The binder, an antibody Fv, covered a patch of FeoA in which a helix runs into an exposed loop, with a short turn between strands alongside. The patch mixed hydrophobic side chains and accessible backbone with a few charged groups.

FeoA sequence: MSTVTVEQLLPGTSGIISSIQGEPAIRRRLMEMGVLPGSEITLMKWAPLGDPAECNIRGYKLSLRRAEAALITVEPKKGK

Starting Fv: VH: EVQLVESGGGLVKPGGSLKLSCAASGFTFSKFHMSWVRQTPEKRLEWVAMILPDGSETYYPDSVKGRFTISRDNAKNTLYLQMSSLRSEDTAMYYCAREKPAAAFDYWGQGTLVTVSA VL: DIQMTQSPASQSASLGESVTITCLASQTVGLNLAWYQQKPGKSPQLLIYAAELLKDGVPSRFSGSGSGTKFSFKISSLQAEDFVSYYCQQDLDWPFTFGGGTKLEIK

Predicted starting complex, target first:
């Protein structure tokens, strides 16, 4: 098993989204923000207080709380 | 509310050039990916160009790469498409379209017609 | 490039019936699939994004389903204004590509 969550990515690294966990309302919100299976997401950095994270999907910046980032499973990309 | 208004279409001969404009209003233009999408006389839809919110990157299909240039002026809320070396197969209605994450093209203009004919 | 194969190209139906339109992608797009409606003389209008999510203001008789390479779009209880054209589109990767369209005609 080589999948991790967005929360588990090292800052500056990317993954290909494989699934989104959580209750339907949270899943829908994440999908509306562009978090979709098949898309690449990059974890840019965590805010100074450790939450939220700044992420990027195809040039769109999005802010994810740690709890939200933990719901998104990815296949990590090498060397990104 | 959200409005996209295209202009600059017209009749040109093969090998000619045109510059299309799209005036945007009702949203923060500089936060969105913008695209040009065309519809041929046969009603086929073809994406032809996309530009990032800050203008730093542009993307094109092979059919127009090297001939079309998308650009934007965020201070004027305006999107552009410079077309050159036009061919008869470029004849289409050209639409300005806004992209949002996950939502492809959520707003389209009414289009501007480009006809390329000898 | 990701090819989108949309079927049928045209479909006849009566008011109150249901219809289903299919799109096949040549490779997986995950949930990166949209459906558009186009009335004669008008630009396309987004109905469904992320394969299954309705744009705000779109009637609930429209629905989408599927993932990966096979997607369905359904209209339940057809209204007179629904007899127009429909297109699917993948938005996973450039070039973004559309299905060939389906014209829905009243019997």
């Amino acid at each position: 098993m080589s999948t991790v969550t967005v929360e588990q990515l090292l800052p500056g690294t990317s993954g290909i989204i494989s699934s989104i966990q959580g209750e339907p309302a949270i899943r829908r919100r994440l999908m509306e923000m562009g978090v979709l299976p098949g898309s690449e997401i990059t974890l840019m950095k965590w805010a100074p207080l450790g939450d939220p994270a700044e992420c990027n999907i195809r040039g769109y910046k999005l802010s994810l709380r740690r709890a939200e980032a933990a719901l998104i499973t990815v296949e990590p990309k090498k060397g990104k | 509310e959200v409005q996209l208004v295209e202009s600059g279409g017209g009749l040109v001969k093969p090998g000619g050039s045109l510059k299309l404009s799209c005036a945007a209003s009702g949203f923060t233009f500089s936060k969105f990916h913008m695209s040009w999408v065309r519809q041929t006389p046969e009603k086929r839809l073809e994406w032809v160009a996309m530009i990032l919110p800050d203008g730093s990157e542009t993307y094109y299909p092979d059919s127009v790469k090297g001939r079309f240039t998308i650009s934007r002026d965020n201070a004027k809320n305006t999107l552009y498409l410079q077309m050159s070396s036009l061919r008869s197969e470029d004849t289409a209605m050209y639409y300005c379209a806004r992209e949002k994450p996950a939502a492809a093209f959520d707003y389209w203009g009414q289009g501007t017609l480009v006809t390329v004919s000898a | 490039d990701i090819q989108m194969t949309q079927s049928p190209a045209s479909q006849s139906a009566s008011l109150g019936e249901s219809v289903t339109i299919t799109c096949l992608a040549s490779q997986t797009v995950g949930l990166n699939l949209a459906w558009y409606q186009q009335k004669p003389g008008k630009s396309p209008q987004l109905l469904i994004y992320a394969a299954e999510l309705l744009k705000d203001g779109v009637p609930s008789r429209f629905s989408g389903s599927g993932s990966g390479t096979k997607f369905s779009f359904k209209i339940s209880s057809l209204q007179a204004e629904d007899f127009v054209s429909y297109y699917c589109q993948q938005d996973l990767d450039w070039p973004f590509t559309f299905g060939g369209g389906t014209k829905l005609e009243i019997k």

In the starting model, VL lay over the target's helix (R28, M31, E32) and the stretch from L36 to S39, while VH faced Y60, and both chains met R58. Binder residues carry VH or VL, numbered sequentially along each chain, and residues without a chain label are FeoA's. Every structure and effect on binding here is a computed estimate, not a measurement. Each round was compared with the reference, the best design up to that point.

## Round 1: VH 53

Given P to Y at position 53 of VH, the variant was expected to surpass the starting design in binding FeoA. The proline, in CDR-H2, had made no stable contact, whereas the tyrosine lay against the target's Y60, probably because its longer side chain could reach that ring. Elsewhere, VL N32 gained a hydrogen bond to R58 and VL E52 lost touch with M31. This variant became the reference.

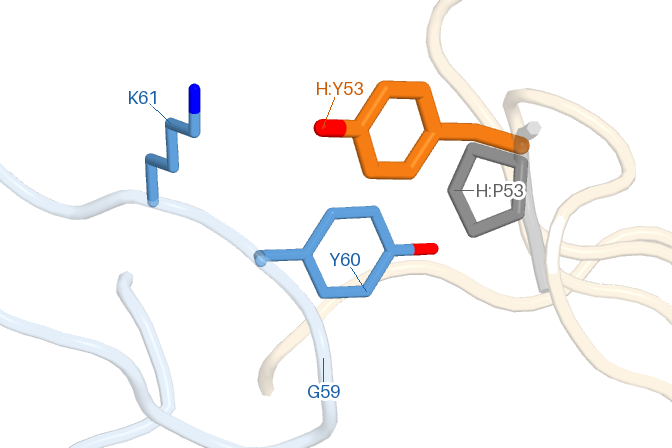
VH P to Y at position 53 near target G59, Y60 and K61, with the old side chain gray, the new one orange and target residues blue, as in all close-ups. In every panel, a dashed line is a polar contact in that particular model; the discussion ignores those that don't recur across predictions.

## Round 2: VL 29

When introduced into VL, V to I at position 29 had no appreciable effect on predicted binding. Both side chains, in CDR-L1, only grazed P37, so the extra carbon apparently found nothing to bury against. The reference was unchanged.

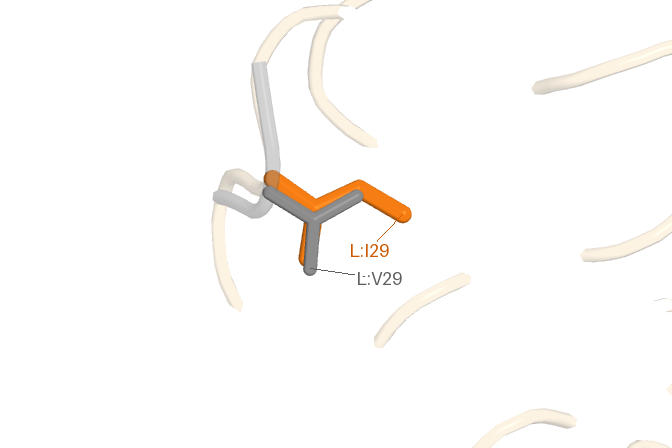
VL V to I at position 29, with no target residue near enough to draw.

## Round 3: VL 29

With V to S at position 29 of VL, the binder was modelled to bind as before. The small, polar serine gave up even the marginal contact with P37, suggesting that it had been worth little. The valine stayed.

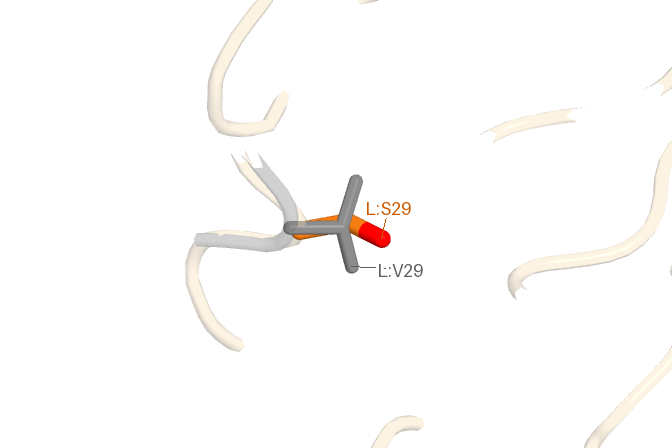
VL V to S at position 29, with no target residue within drawing distance.

## Round 4: VH 101 and VL 29

Given P to Q at position 101 of VH and V to D at position 29 of VL, the variant was expected to equal the reference. In CDR-H3, the proline had rested against M33 and Y60, and the glutamine kept only Y60. The aspartate skimmed P37 as the valine had, so this peripheral position seemed to tolerate even a charge. Neither substitution was kept.

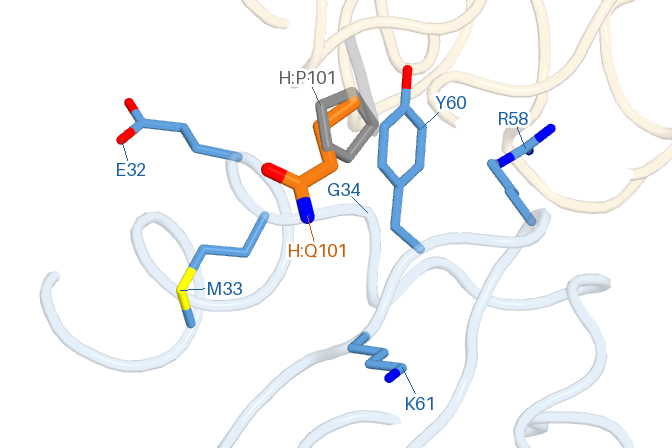
VH P to Q at position 101 among target E32, M33, G34, R58, Y60 and K61.

## Round 5: VL 91

Introducing D to T at position 91 of VL improved predicted binding. The aspartate, in CDR-L3, had formed both a salt bridge and a main-chain hydrogen bond with R58, and threonine retained only the latter. Meanwhile, VL Y49 gained a hydrogen bond to E32, and the backbone of VL L92 gained one to R58.

A salt bridge need not repay the cost of stripping water from a carboxylate, and a neutral residue may have let the loop settle better around the arginine. This variant became the reference.

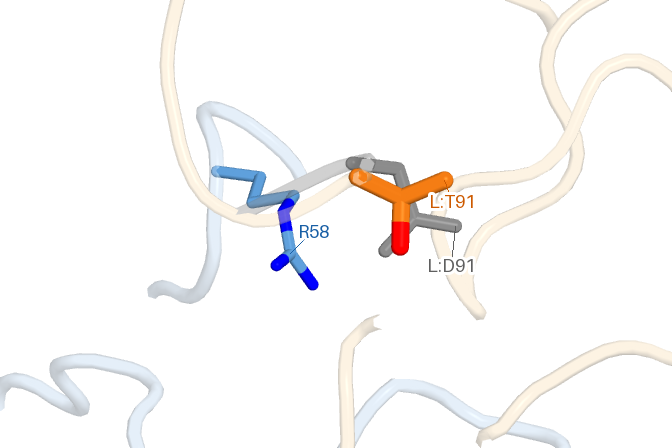
VL D to T at position 91 beside target R58.

## Round 6: VL 49 and 91

Once Y to F at position 49 and T to I at position 91 were made in VL, the binder was predicted to hold FeoA much as before. At framework position 49, phenylalanine still lay against E32 but had no hydroxyl to bond with it. The isoleucine preserved the main-chain bond to R58. The backbone of VL L92 lost its bond to R58, while that of VL L54 gained one to R28. Neither removed hydroxyl looked essential, although opposing effects could have cancelled. The reference stood.

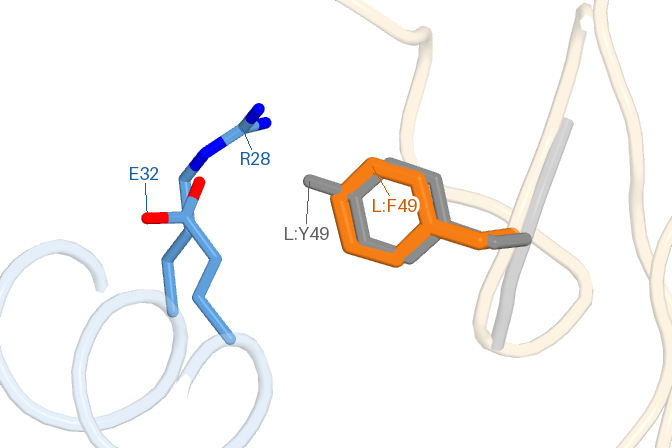
VL Y to F at position 49 near target R28 and E32.

## Round 7: VH 53

Given Y to I at position 53 of VH, the variant was expected to match the reference. Isoleucine leaned on Y60 as tyrosine had, which suggested that the benefit in round 1 came from hydrophobic contact and did not require an aromatic ring. Tyrosine was retained.

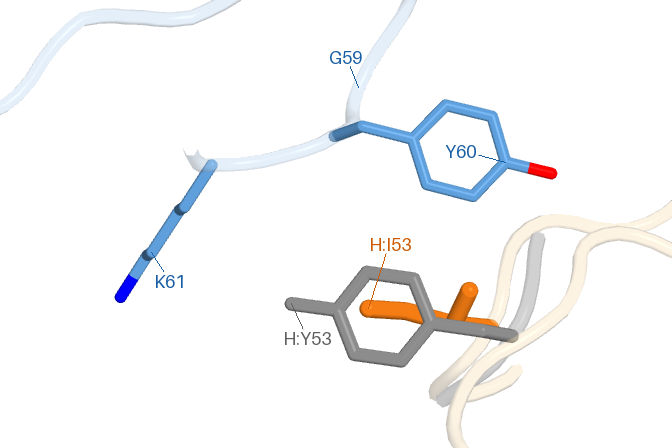
VH Y to I at position 53 beside target G59, Y60 and K61.

## Round 8: VL 30 and 92

When introduced together into VL, G to T at position 30 and L to Y at position 92 severely impaired predicted binding. Where glycine had only brushed P37 and G38, threonine pressed on both and hydrogen-bonded to the P37 backbone. The tyrosine met G38 but lost the leucine's main-chain bond to R58.

The neighbours suffered too: VL L31 lost its backbone-to-backbone bond with P37, VL N32 its bond to S39, and VL A50 its contact with L36. The added bulk may have pushed VL out of register with the target loop, though the two effects could not be separated. Both substitutions were dropped.

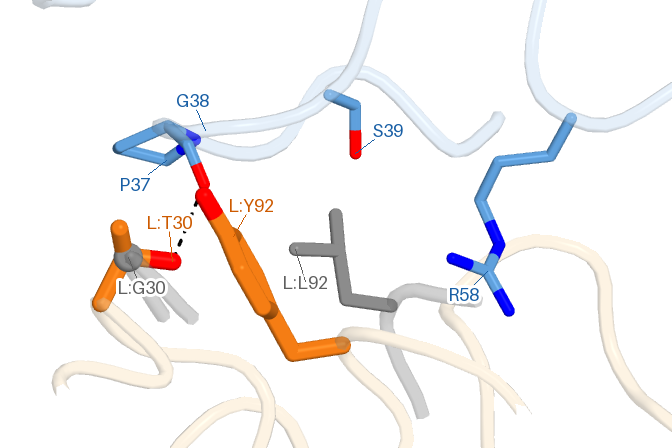
VL G to T at position 30 and L to Y at position 92 around target P37, G38, S39 and R58.

## Round 9: VH 102

With A to S at position 102 of VH, modelled binding stayed about the same. Both small residues sat in CDR-H3 at the fringe of M31, E32, G34 and L36, and the added hydroxyl found no steady partner. The reference was unchanged.

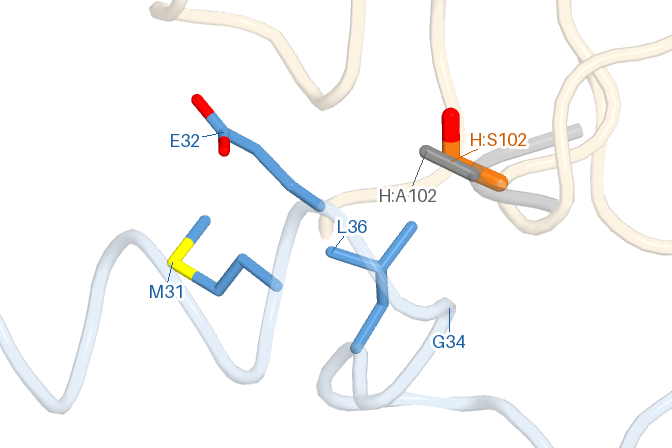
VH A to S at position 102 near target M31, E32, G34 and L36.

## Round 10: VH 33

Given H to V at position 33 of VH, the variant was expected to fall far short of the reference. The histidine, in CDR-H1, had hydrogen-bonded to the backbone of R58 and lain across G59 and Y60. Valine kept the Y60 contact and the main-chain bond to it, but lost the interactions with R58 and G59. This lone substitution implied that the turn needed the reach and polarity of the imidazole, which a short aliphatic group could not supply. Histidine stayed.

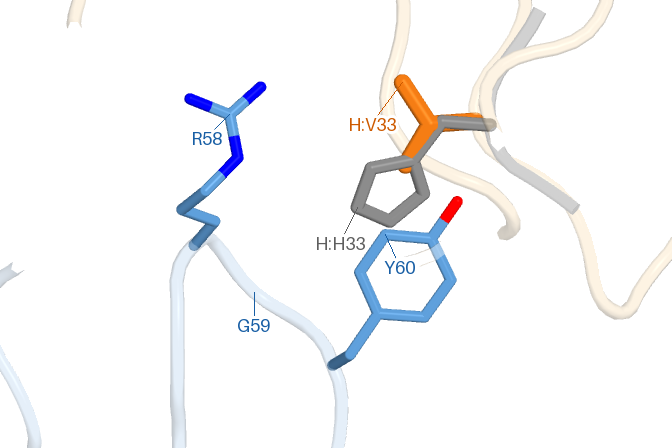
VH H to V at position 33 against target R58, G59 and Y60.

## Round 11: VH 53 and 99

Introducing Y to R at position 53 and E to P at position 99 of VH sharply weakened predicted binding. Arginine still lay against Y60, but the proline in CDR-H3 lost the glutamate's main-chain hydrogen bond to that residue and scarcely reached it. Proline lacks an amide hydrogen and restricts the backbone, and it also removed an acid near R58. The arginine, for its part, brought positive charge near K61. Either could have contributed, and neither was kept.

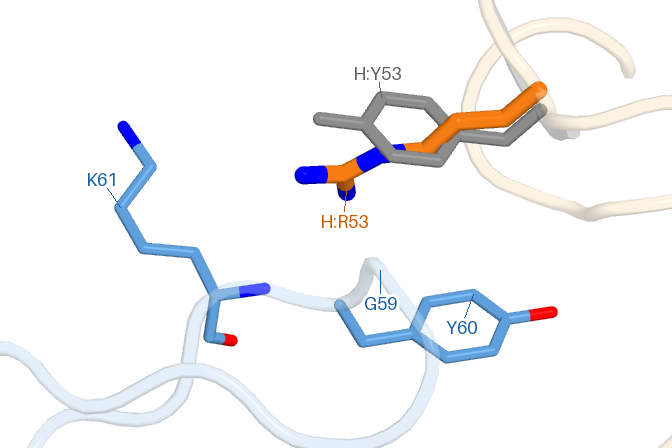
VH Y to R at position 53 near target G59, Y60 and K61.

## Round 12: VH 102 and VL 52

Once A to S at position 102 of VH was combined with E to D at position 52 of VL, the binder was computed to bind as before. This time the serine settled against E32. In CDR-L2, the shorter aspartate lost the glutamate's salt bridge to R27, while VH K100 formed one with E32. These ion pairs may have offset each other, or both may have mattered little. The reference stood.

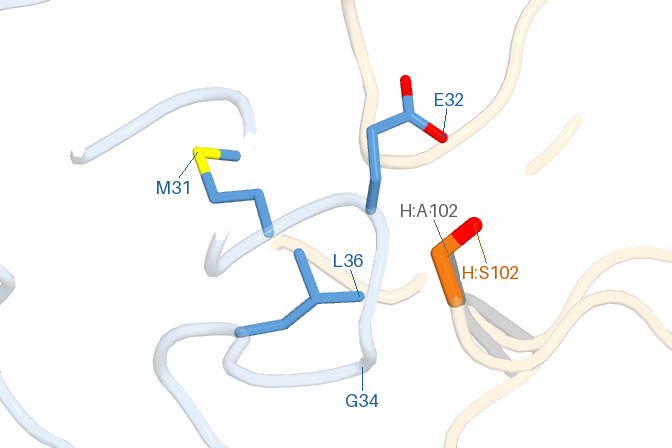
VH A to S at position 102 with target M31, E32, G34 and L36.

## Round 13: VH 103 and VL 31

Given A to G at position 103 of VH and L to V at position 31 of VL, the variant was expected to bind better than the reference. The alanine, in CDR-H3, had rested on R58, which glycine hardly touched. The valine kept the leucine's contact and backbone bond with P37 and also engaged L36. VH K100 again paired with E32, although that bridge had accompanied no gain in round 12.

Smaller side chains may have let the Fv seat more snugly on the target loop and around R58, but neither substitution was tested alone. Both were carried into the new reference.

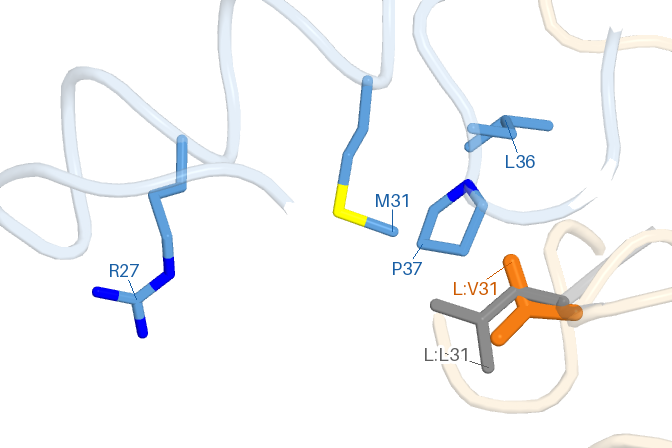
VL L to V at position 31 near target R27, M31, L36 and P37.

## Round 14: VH 102 and VL 53

When introduced into this binder, A to L at position 102 of VH and L to I at position 53 of VL greatly impaired predicted binding. The new leucine added L36 to the alanine's contact with E32. The isoleucine, in CDR-L2, added M31 to the existing contact with R28, and VH P101 came to lie against Y60. These gains did not explain the decline, though crowding at a site that had accepted alanine and serine was one possibility. The pair was discarded.

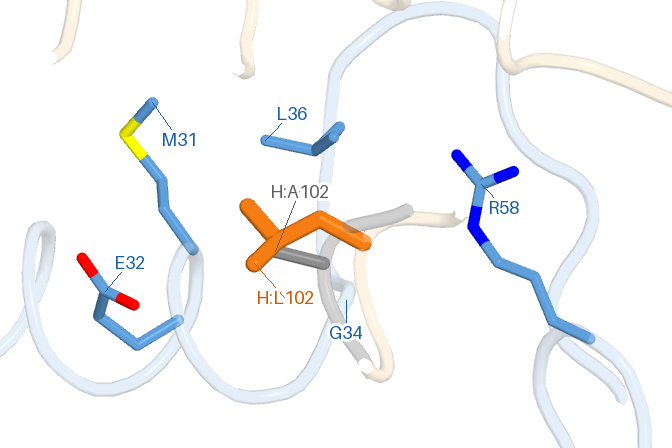
VH A to L at position 102 among target M31, E32, G34, L36 and R58.

## Round 15: VL 32 and 92

With N to I at position 32 and L to F at position 92 of VL, the binder was predicted to bind more loosely. The asparagine, in CDR-L1, had hydrogen-bonded to S39, R58 and the P37 backbone. Isoleucine made only nonpolar contact, with L36 and R58. Phenylalanine lay against G38, which leucine had merely skirted.

VL V31 lost its contact and backbone bond with P37, and VL A50 left L36. VH P101 gained a main-chain bond to R58 and contact with Y60, apparently too little to compensate. Losing the amide was a plausible cause, but round 8 had also paired an aromatic at VL 92 with a loosened hold on this loop. Neither substitution was kept.

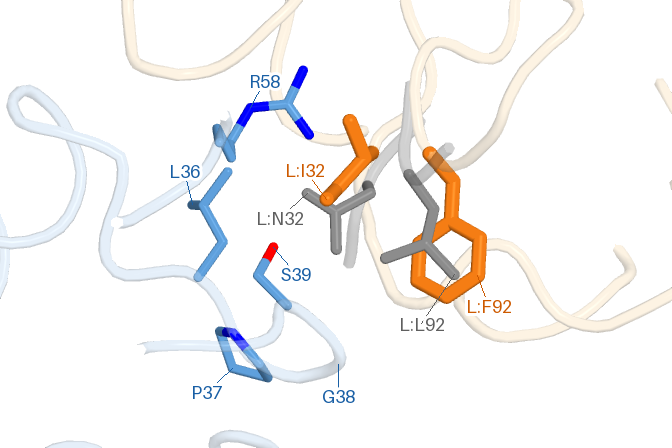
VL N to I at position 32 and L to F at position 92 around target L36, P37, G38, S39 and R58.

## What FeoA asked of a binder

The best design was the round 13 variant, carrying VH Y53 and G103 with VL V31 and T91. It was predicted to bind far better than the starting Fv, with a confidently modelled interface.

Final Fv: VH: EVQLVESGGGLVKPGGSLKLSCAASGFTFSKFHMSWVRQTPEKRLEWVAMILYDGSETYYPDSVKGRFTISRDNAKNTLYLQMSSLRSEDTAMYYCAREKPAGAFDYWGQGTLVTVSA VL: DIQMTQSPASQSASLGESVTITCLASQTVGVNLAWYQQKPGKSPQLLIYAAELLKDGVPSRFSGSGSGTKFSFKISSLQAEDFVSYYCQQTLDWPFTFGGGTKLEIK

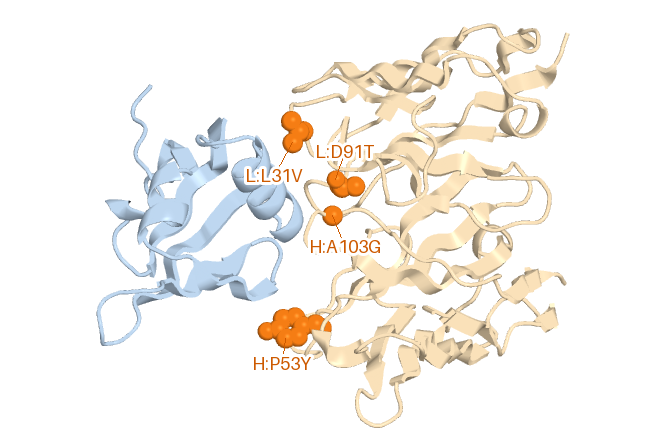
The whole final complex, with FeoA pale blue, the binder pale orange and side chains that differ from the start as orange spheres.

At the turn from R58 to Y60, the predictions favored histidine at VH 33, a hydrophobic side chain reaching Y60 from VH 53, and a neutral residue at VL 91 bonding to R58 through its backbone. VH E99 completed this site with a salt bridge to R58 and a main-chain bond to Y60. Along L36 to S39, they favored the hydrogen-bonding amide of VL N32 and a compact valine at VL 31, the latter tested only alongside glycine at VH 103. The contacts of VH K100, VL Y49 and VL L53 with the helix completed the interface, while VL 29 tolerated every residue tried.

The clearest thing to avoid was trading the VH 33 histidine for a short aliphatic residue. Paired substitutions also cautioned, less decisively, against proline at VH 99, arginine at VH 53, isoleucine at VL 32 or VL 53, and added bulk at VH 102, VL 30 or VL 92. Overall, the models favored a close fit that preserved hydrogen bonds to FeoA's exposed backbone over simply adding contact.